# A nanobody against a Colletotrichum hypersensitive response-inducing protein

The starting design is a nanobody that sits with all three of its binding loops, CDR1, CDR2 and CDR3, against a loop-rich surface of the hypersensitive response-inducing protein from Colletotrichum. All structures and binding effects described here are computed, and none has been measured.

Target sequence: MHFTTATAGLLALAATASATSVVGTIKLFYDPASNCTGTPVPFEGTGKSLDVPSDYLNQCQLVPPAVDNHTYERFSATGLIPRFSFELYTDADCQDLATNASNVCVSDVVSYIARLA

Starting binder sequence: EVQLVESGGGLVQPGRSLTLSCAASGFTGPVRHFGWYRQAPGKQRELVAAIFGGKTKYADSVKGRFTISRDNAKNSIYLQMNSLRPEDTALYYCAKLRPLYSLFVSESDVKLWGQGTQVTVSS

Backbone model:
């Protein structure tokens, strides 16, 4: 018996469904020539939209890398309401800012911070 | 269409300096993750230097002699090569890299290659 029962931990993860408070969205596009127009959809092979929860406010977060030998090449973000904003960074430690403007299309994003004004 | 165009190669004497340039065109905005690679005759192509997110990485053989830099306004990347040696003779390639999360950089990270510019270091 090498593992303790993790039942309580699993119940805690199920309870996280209440964390549906989305502060904004990051659009992740596969096409390096994208202008970030439209909504990237995994089914169509154009990319993914990442909903950002309020739990992530003011914290440096990594953009998840793509799966299945894809690479996200172009990036934009917008808050659900104007008081939410996003800082998109080209390094993993949120130091090299690419943009902090809504719906500006940039390349080489690997980290971000969501903000509340 | 996106492309990378290298320039600045040539023949130089040992101990001299040379600056390579790479102009990135056709991109819809500034791009920030680039590398310089080189291939000497009979050898595998190798990373010389990479720049990504304000960070740089160099091959051990060029540390202290070569400097990679970026000009976002011109969407251009440079390789300043000082104290050149005959073993620096190679075809030098500019490369656009996928977004990099770490200092581990390989050819599998390359999304787009330039055509290459020849650097020859000889007496």
């Amino acid at each position: 018996m090498h593992f303790t029962t993790a039942t309580a931990g699993l119940l805690a993860l199920a309870a996280t469904a209440s964390a549906t408070s989305v502060v904004g969205t990051i659009k992740l596009f596969y096409d390096p020539a994208s202008n970030c127009t439209g909504t990237p959809v995994p089914f169509e092979g154009t990319g993914k939209s990442l909903d950002v929860p309020s739990d992530y406010l003011n914290q440096c977060q990594l953009v998840p890398p793509a799966v299945d030998n894809h690479t996200y090449e172009r990036f934009s973000a917008t808050g659900l309401i104007p008081r939410f904003s996003f800082e998109l960074y080209t390094d993993a430690d949120c130091q090299d800012l690419a943009t902090n403007a809504s719906n500006v299309c940039v390349s080489d994003v690997v980290s971000y911070i969501a903000r509340l004004a | 269409e996106v492309q990378l165009v290298e320039s600045g190669g040539g023949l130089v004497q040992p101990g001299r300096s040379l600056t390579l340039s790479c102009a990135a065109s056709g991109f819809t905005g500034p791009v920030r993750h680039f590398g310089w690679y080189r291939q000497a005759p009979g050898k595998q192509r190798e990373l010389v230097a990479a720049i990504f997110g304000g960070k740089t990485k160099y091959a051990d053989s060029v540390k202290g002699r070569f400097t990679i830099s970026r000009d976002n306004a011109k969407n251009s990347i440079y390789l300043q090569m000082n104290s050149l040696r005959p073993e620096d003779t190679a075809l030098y390639y500019c490369a656009k890299l996928r977004p990099l999360y770490s200092l581990f950089v390989s050819e599998s990270d390359v999304k787009l290659w330039g055509q290459g510019t020849q650097v020859t270091v000889s007496s």

Numbering runs sequentially along each chain rather than by an antibody scheme. The target's Asp108 meets several binder residues: Arg32 and His33 hydrogen-bond to it through their backbones, His33 and Pro99 rest against it, and Lys96 forms a salt bridge with it. Binder Arg32 also lies against target Thr90 and Ala98, and binder His33 hydrogen-bonds to the backbone of Thr90.

Elsewhere in CDR1, Thr28 touches target Asn35. In CDR2, the Gly54 backbone hydrogen-bonds to target Asp96, and Lys55 pairs with target Asp93. In CDR3, Lys111 pairs with target Glu73, while Tyr101 lies against target Pro65 and Val110 and hydrogen-bonds to the backbone of Val63. Each mutant is made from the best design so far and compared with it.

1. Q: What happens when the binder takes two replacements, Phe52 to Ile in CDR2 and Lys111 to Arg in CDR3? A: Predicted affinity increases, and both are carried forward. Arg111 keeps the salt bridge with target Glu73 and adds a hydrogen bond to Thr71, although binder Arg32 loses its contact with target Ala98. Neither Phe nor Ile at position 52 touches the target consistently. Arginine's broad charged end can serve two partners at once, which may explain the gain, but this mutant does not separate the two replacements.

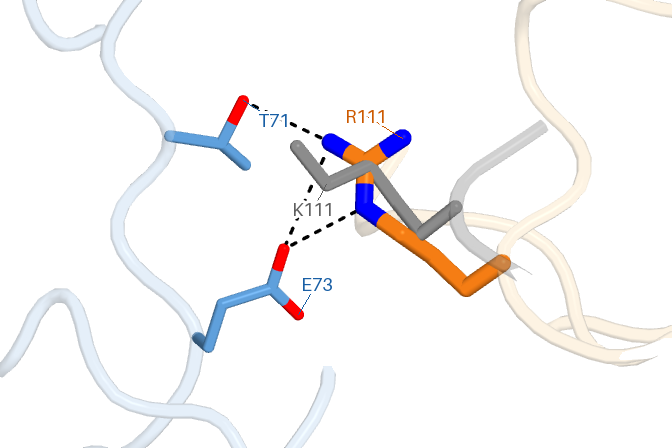
Lys111 to Arg beside target Thr71 and Glu73, with the old side chain in gray, the new one in orange and the target's residues in blue. Here and below, any dashes link polar atoms that lie close in one sampled model; some don't hold up in repeat predictions, and the text doesn't count them.

2. Q: How does the binder fare with His33 to Lys in CDR1? A: Predicted affinity decreases sharply. His33 hydrogen-bonds to the backbone of target Thr90 and both bonds to and rests against Asp108, whereas the mutant cannot be placed reliably on the target. A positive charge near an aspartate might look attractive, but a flexible lysine probably cannot reproduce the shape and bonding geometry of the histidine ring.

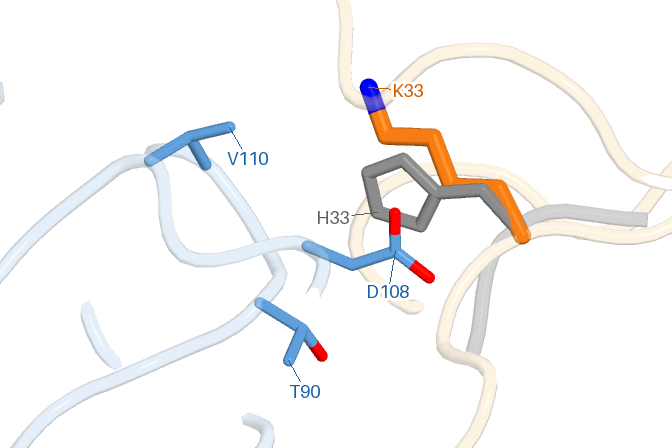
His33 to Lys, with the mutant laid onto the earlier design's pose near target Thr90, Asp108 and Val110.

3. Q: What follows from Leu97 to Lys in the binder's CDR3? A: There is a large decrease in predicted affinity. Leu97 only grazes target Asp108, yet with lysine no dependable binding arrangement emerges. Direct contacts do not explain so large an effect. The leucine may instead support the loop that positions binder Lys96 and Pro99.

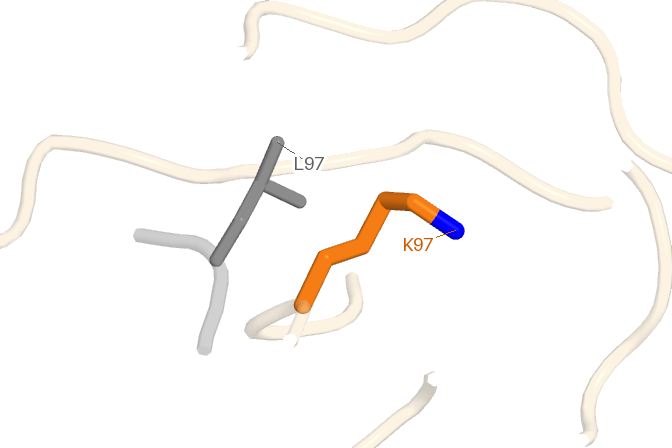
Leu97 to Lys, with no target residue close enough to be drawn.

4. Q: What is the effect of Gly53 to Tyr in the binder's CDR2? A: Predicted affinity decreases greatly. Gly53 sits just within reach of target Thr90, Asp91 and Asp96, and the mutant's position on the target is uncertain. Glycine has no side chain and allows unusual backbone angles, so a bulky ring probably either crowds this spot or distorts the loop.

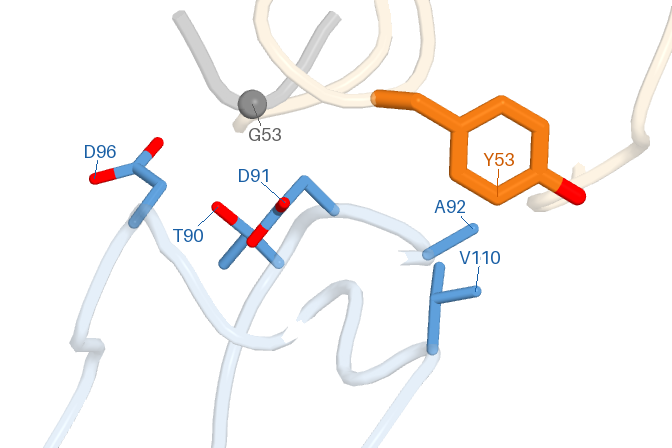
Gly53 to Tyr among target Thr90, Asp91, Ala92, Asp96 and Val110.

5. Q: Does Pro30 to Lys in the binder's CDR1 alter predicted affinity? A: Yes, it decreases. Pro30 brushes target Ala98 and Ser107, while lysine keeps only the light touch on Ser107. Binder Tyr101 gains a contact with target Leu62, but the mutant still falls behind. The contacts offer no clear cause, though the added positive charge finds no partner and may be unfavorable here.

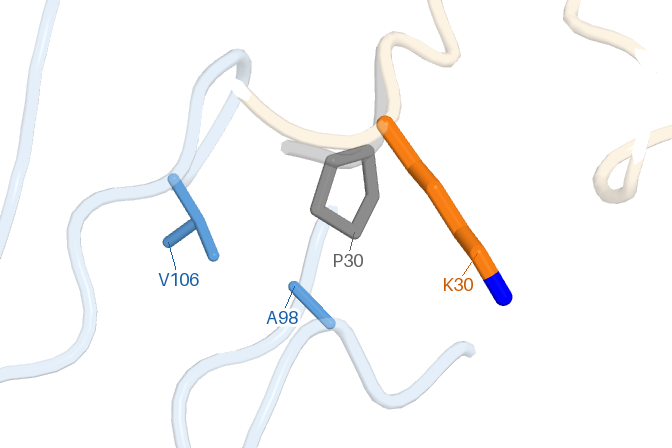
Pro30 to Lys near target Ala98 and Val106.

6. Q: What about Pro30 to His at the same binder position? A: Predicted affinity is essentially unchanged, so proline stays. Like lysine, histidine only skims target Ser107, and elsewhere binder Thr28 comes to rest against target Arg74. The result suggests that proline's rigid ring is not essential to this part of the loop.

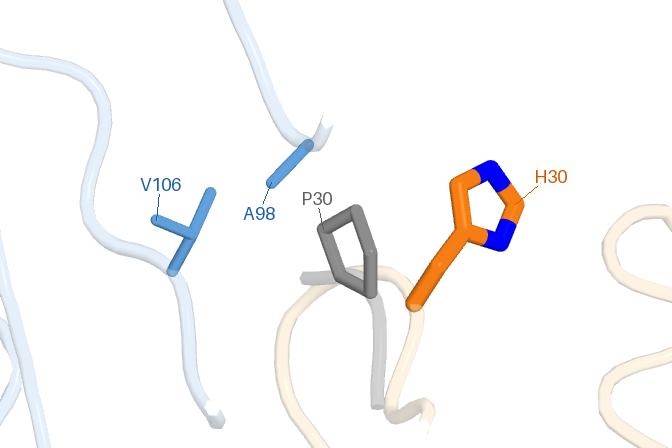
Pro30 to His near target Ala98 and Val106.

7. Q: How does Arg111 to Gln in the binder's CDR3 turn out? A: It brings a steep decrease in predicted affinity. Arginine's salt bridge with target Glu73 and hydrogen bond to Thr71 give way to a hydrogen bond with Glu73 alone. A regained backbone bond from binder Gly54 to target Asp96 does not compensate. Glutamine is polar but shorter and uncharged, which suggests that charge, reach or both matter here.

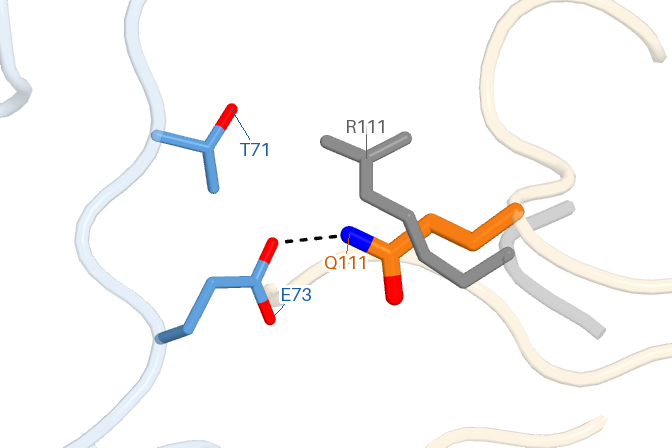
Arg111 to Gln beside target Thr71 and Glu73.

8. Q: What does Lys55 to Glu in the binder's CDR2 do? A: Predicted affinity decreases. Lys55 forms a salt bridge with target Asp93, while glutamate finds no lasting contact. This target loop carries Asp91, Asp93 and Asp96, so reversing the charge probably trades attraction for repulsion.

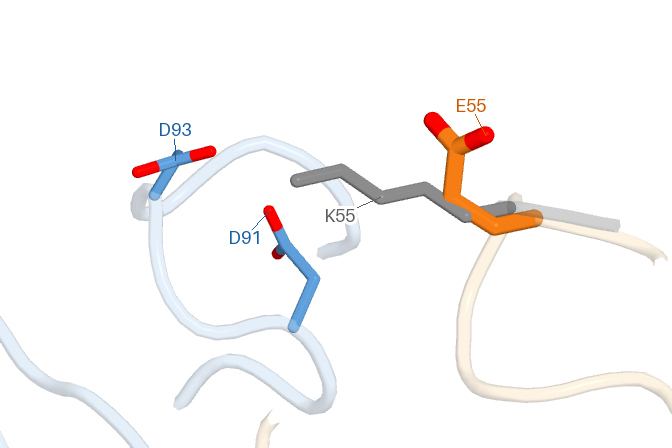
Lys55 to Glu near target Asp91 and Asp93.

9. Q: What is the result of Arg32 to Asp in the binder's CDR1? A: Predicted affinity decreases by a wide margin. In the best design so far, Arg32 lies against target Thr90, forms a salt bridge with Asp96, hydrogen-bonds to the backbone of Leu97 and uses its own backbone to bond to Asp108. With aspartate, the modelled complex becomes unreliable. A short acidic side chain is unlikely to span those partners and would probably be repelled by the target's aspartates.

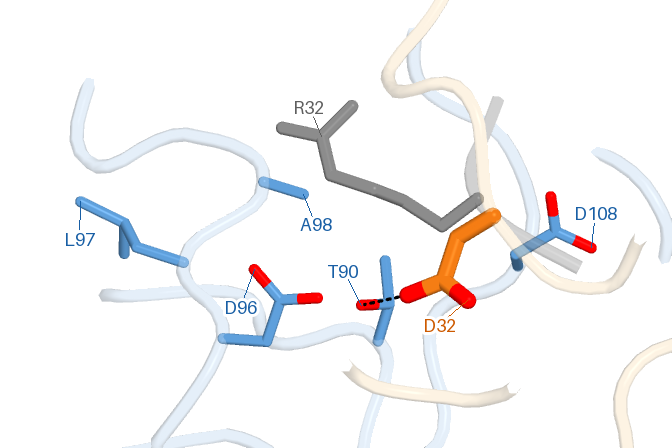
Arg32 to Asp among target Thr90, Asp96, Leu97, Ala98 and Asp108.

10. Q: How does the binder respond to Pro30 to Glu in CDR1? A: Predicted affinity increases, and this mutant becomes the best design so far. Glu30 itself only grazes target Ser107 and loses proline's faint contact with Ala98. Binder Thr28 now meets target Arg74, and binder Tyr101 meets target Leu62, but each contact also appears with histidine or lysine without a gain. The order of Glu above His above Lys fits a longer-range preference for negative charge, although no salt bridge confirms it.

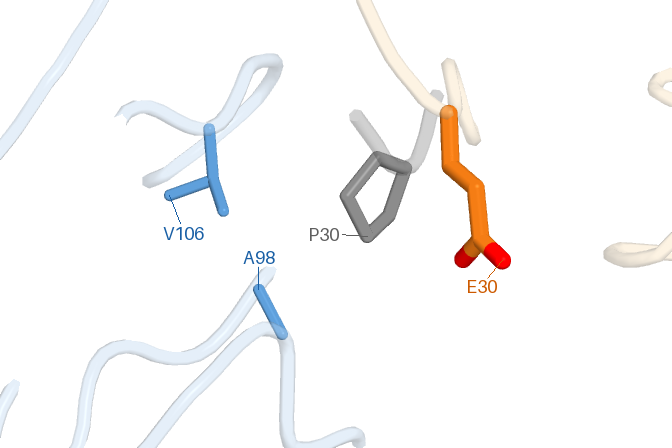
Pro30 to Glu near target Ala98 and Val106.

11. Q: What happens when His33 to Asn in the binder's CDR1 is combined with Pro99 to Gly in CDR3? A: The pair causes a large decrease in predicted affinity. His33 engages target Thr90 and Asp108, and Pro99 rests against target Thr71 and Asp108, but the mutant has no well-defined placement. Asparagine can hydrogen-bond yet lacks a ring, and glycine gives up proline's contact surface and stiffness. Either replacement or both could be responsible.

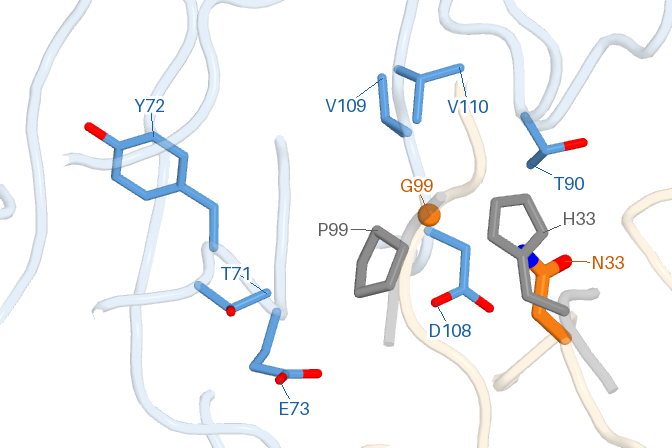
Pro99 to Gly and His33 to Asn, with target residues including Thr71, Thr90 and Asp108.

12. Q: What comes of Leu100 to Tyr in the binder's CDR3? A: Predicted affinity decreases markedly. Leu100 makes only slight contact with target Val110, and the tyrosine mutant yields no trustworthy complex. That small contact hardly explains the loss. The larger, more polar ring may disturb the loop between binder Pro99 and Tyr101, both of which lie against the target.

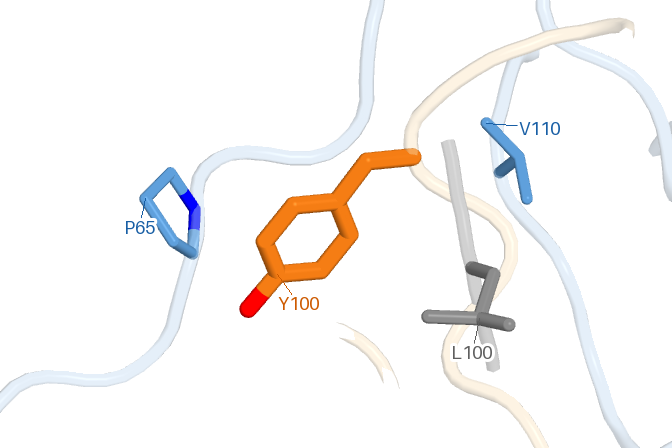
Leu100 to Tyr near target Pro65 and Val110.

13. Q: How do Gly54 to Glu in the binder's CDR2 and Arg98 to Lys in CDR3 fare together? A: Predicted affinity decreases strongly. Gly54 now only brushes target Asp96, whereas Glu54 presses against it and forms a backbone hydrogen bond. Lys98 touches target Thr71 as arginine does. However, binder Arg32 and framework Arg70 both lose salt bridges with Asp96, and binder Thr28 leaves target Arg74. An acid placed against Asp96 plausibly disrupts its pairing with the arginines, though a cost from Lys98 cannot be excluded.

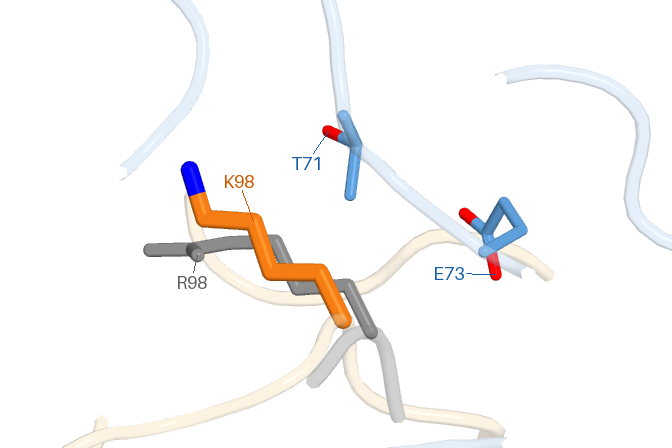
Arg98 to Lys beside target Thr71 and Glu73.

14. Q: What is the outcome of Gly29 to Trp in the binder's CDR1? A: The mutant shows a decrease in predicted affinity. Gly29 has no regular contact with the target. Tryptophan settles against target Arg74, but binder Thr28 loses its own contact with that residue. One contact is thus exchanged for another, possibly at the cost of a loop shape that glycine allows.

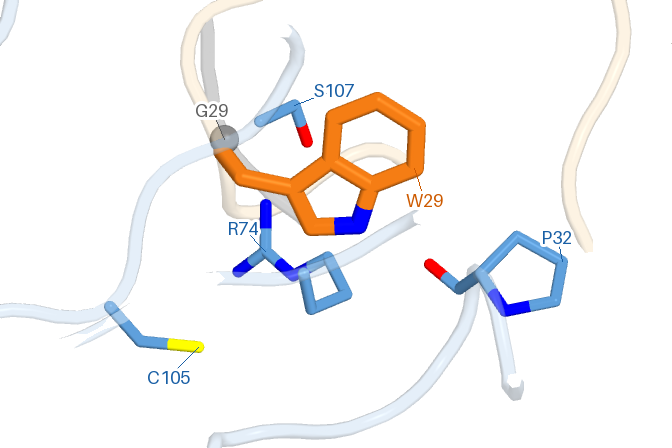
Gly29 to Trp among target Pro32, Arg74, Cys105 and Ser107.

15. Q: What does Phe34 to Met in the binder's CDR1 do? A: It increases predicted affinity and is carried forward. Neither side chain makes a persistent contact with the target. Binder Thr28, Arg70 and Arg98 even lose their contacts with target Arg74, Asp96 and Thr71, respectively, so the contacts do not explain the gain. A flexible methionine may fit better within the nanobody, next to Arg32 and His33.

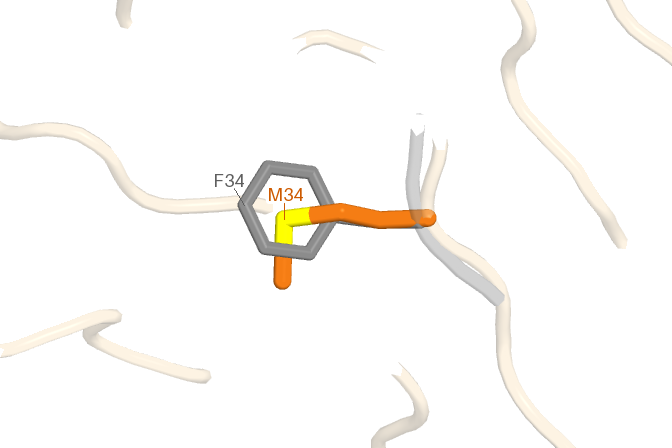
Phe34 to Met, with no target residue near enough to appear.

16. Q: What follows when the binder takes His33 to Pro in CDR1 and Pro99 to Ala in CDR3? A: Predicted affinity decreases steeply. The original residues both rest on target Asp108, with His33 also bonding to Thr90 and Pro99 touching Thr71, while the mutant cannot be positioned with any certainty. Proline at 33 has neither a backbone NH nor a polar side chain, and alanine at 99 is smaller and less constrained than proline. Their separate effects remain unknown.

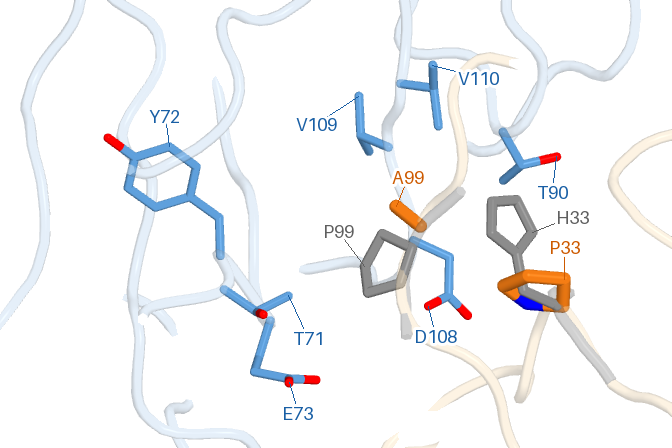
Pro99 to Ala and His33 to Pro, with target residues including Thr71, Thr90 and Asp108.

17. Q: How does the binder fare with His33 to Phe in CDR1 and Tyr101 to Phe in CDR3? A: A large decrease in predicted affinity results. His33 and Tyr101 hydrogen-bond to the target backbone at Thr90 and Val63, respectively, and Tyr101 also lies against Val63, Pro65 and Val110. No reliable complex emerges for the mutant. Phenylalanine keeps an aromatic ring at each site but removes its polar atoms, suggesting that a ring alone is insufficient in at least one of them.

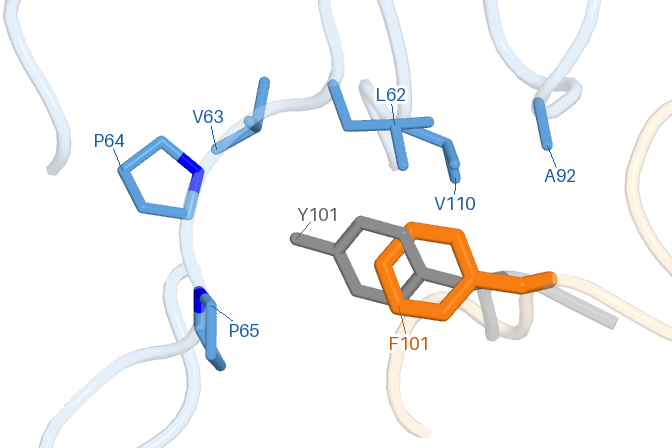
Tyr101 to Phe, with target residues including Val63, Pro65 and Val110.

18. Q: What is the effect of Arg111 to Asn in the binder's CDR3? A: Predicted affinity decreases greatly. In the best design so far, Arg111 only skims target Thr71, whereas asparagine hydrogen-bonds to Glu73. Binder Thr28, Arg70 and Arg98 gain contacts with target Arg74, Asp96 and Thr71, respectively, while binder Tyr101 loses its contact with target Pro65. These shifts do not readily explain the size of the loss. As with glutamine, removing a positive charge near Glu73 may cost more than a neutral hydrogen bond returns.

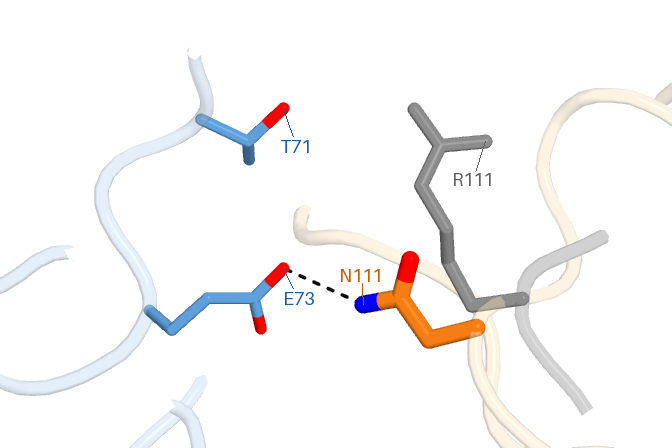
Arg111 to Asn beside target Thr71 and Glu73.

The best design overall is mutant 15, which carries Pro30 to Glu, Phe34 to Met, Phe52 to Ile and Lys111 to Arg. Its predicted affinity is far higher than that of the starting design, and its interface is modelled with confidence.

Final binder sequence: EVQLVESGGGLVQPGRSLTLSCAASGFTGEVRHMGWYRQAPGKQRELVAAIIGGKTKYADSVKGRFTISRDNAKNSIYLQMNSLRPEDTALYYCAKLRPLYSLFVSESDVRLWGQGTQVTVSS

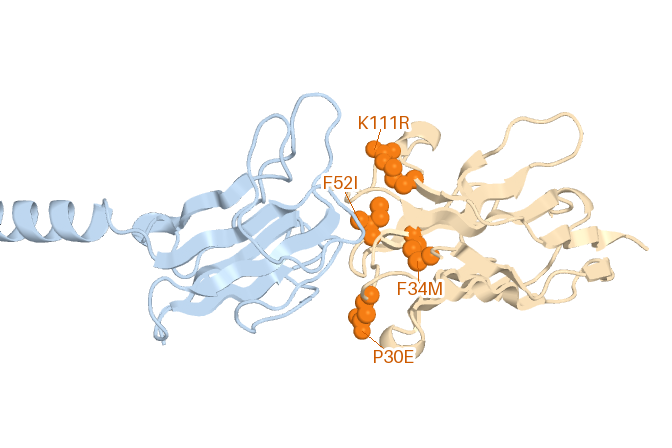
The whole final complex, with the target in pale blue, the binder in pale orange and the side chains that differ from the start as orange spheres.

Against this target, the predictions favor a binder that meets acidic residues with positive side chains: Arg32 at target Asp96, Lys55 at Asp91 and Asp93, and Lys96 at Asp108. Rings carry the rest of the interface. Binder His33 and Pro99 rest against target Asp108, Tyr101 covers the nonpolar patch of Val63, Pro65 and Val110, and His33 and Tyr101 both hydrogen-bond to the target backbone. Support for Pro99 and Tyr101 comes from contacts and combined replacements, and for Lys96 from contacts alone.

Where direct contact is light or variable, the predictions favor a binder with arginine at 111, glutamate at 30 and methionine at 34, along with leucine at 97 and 100. They disfavor bulky rings in place of Gly29 or Gly53, lysine at 30, neutral amides at 111 and acidic side chains facing the target's aspartate-rich loop. Every mutant that gives up the binder's His33 has much lower predicted affinity.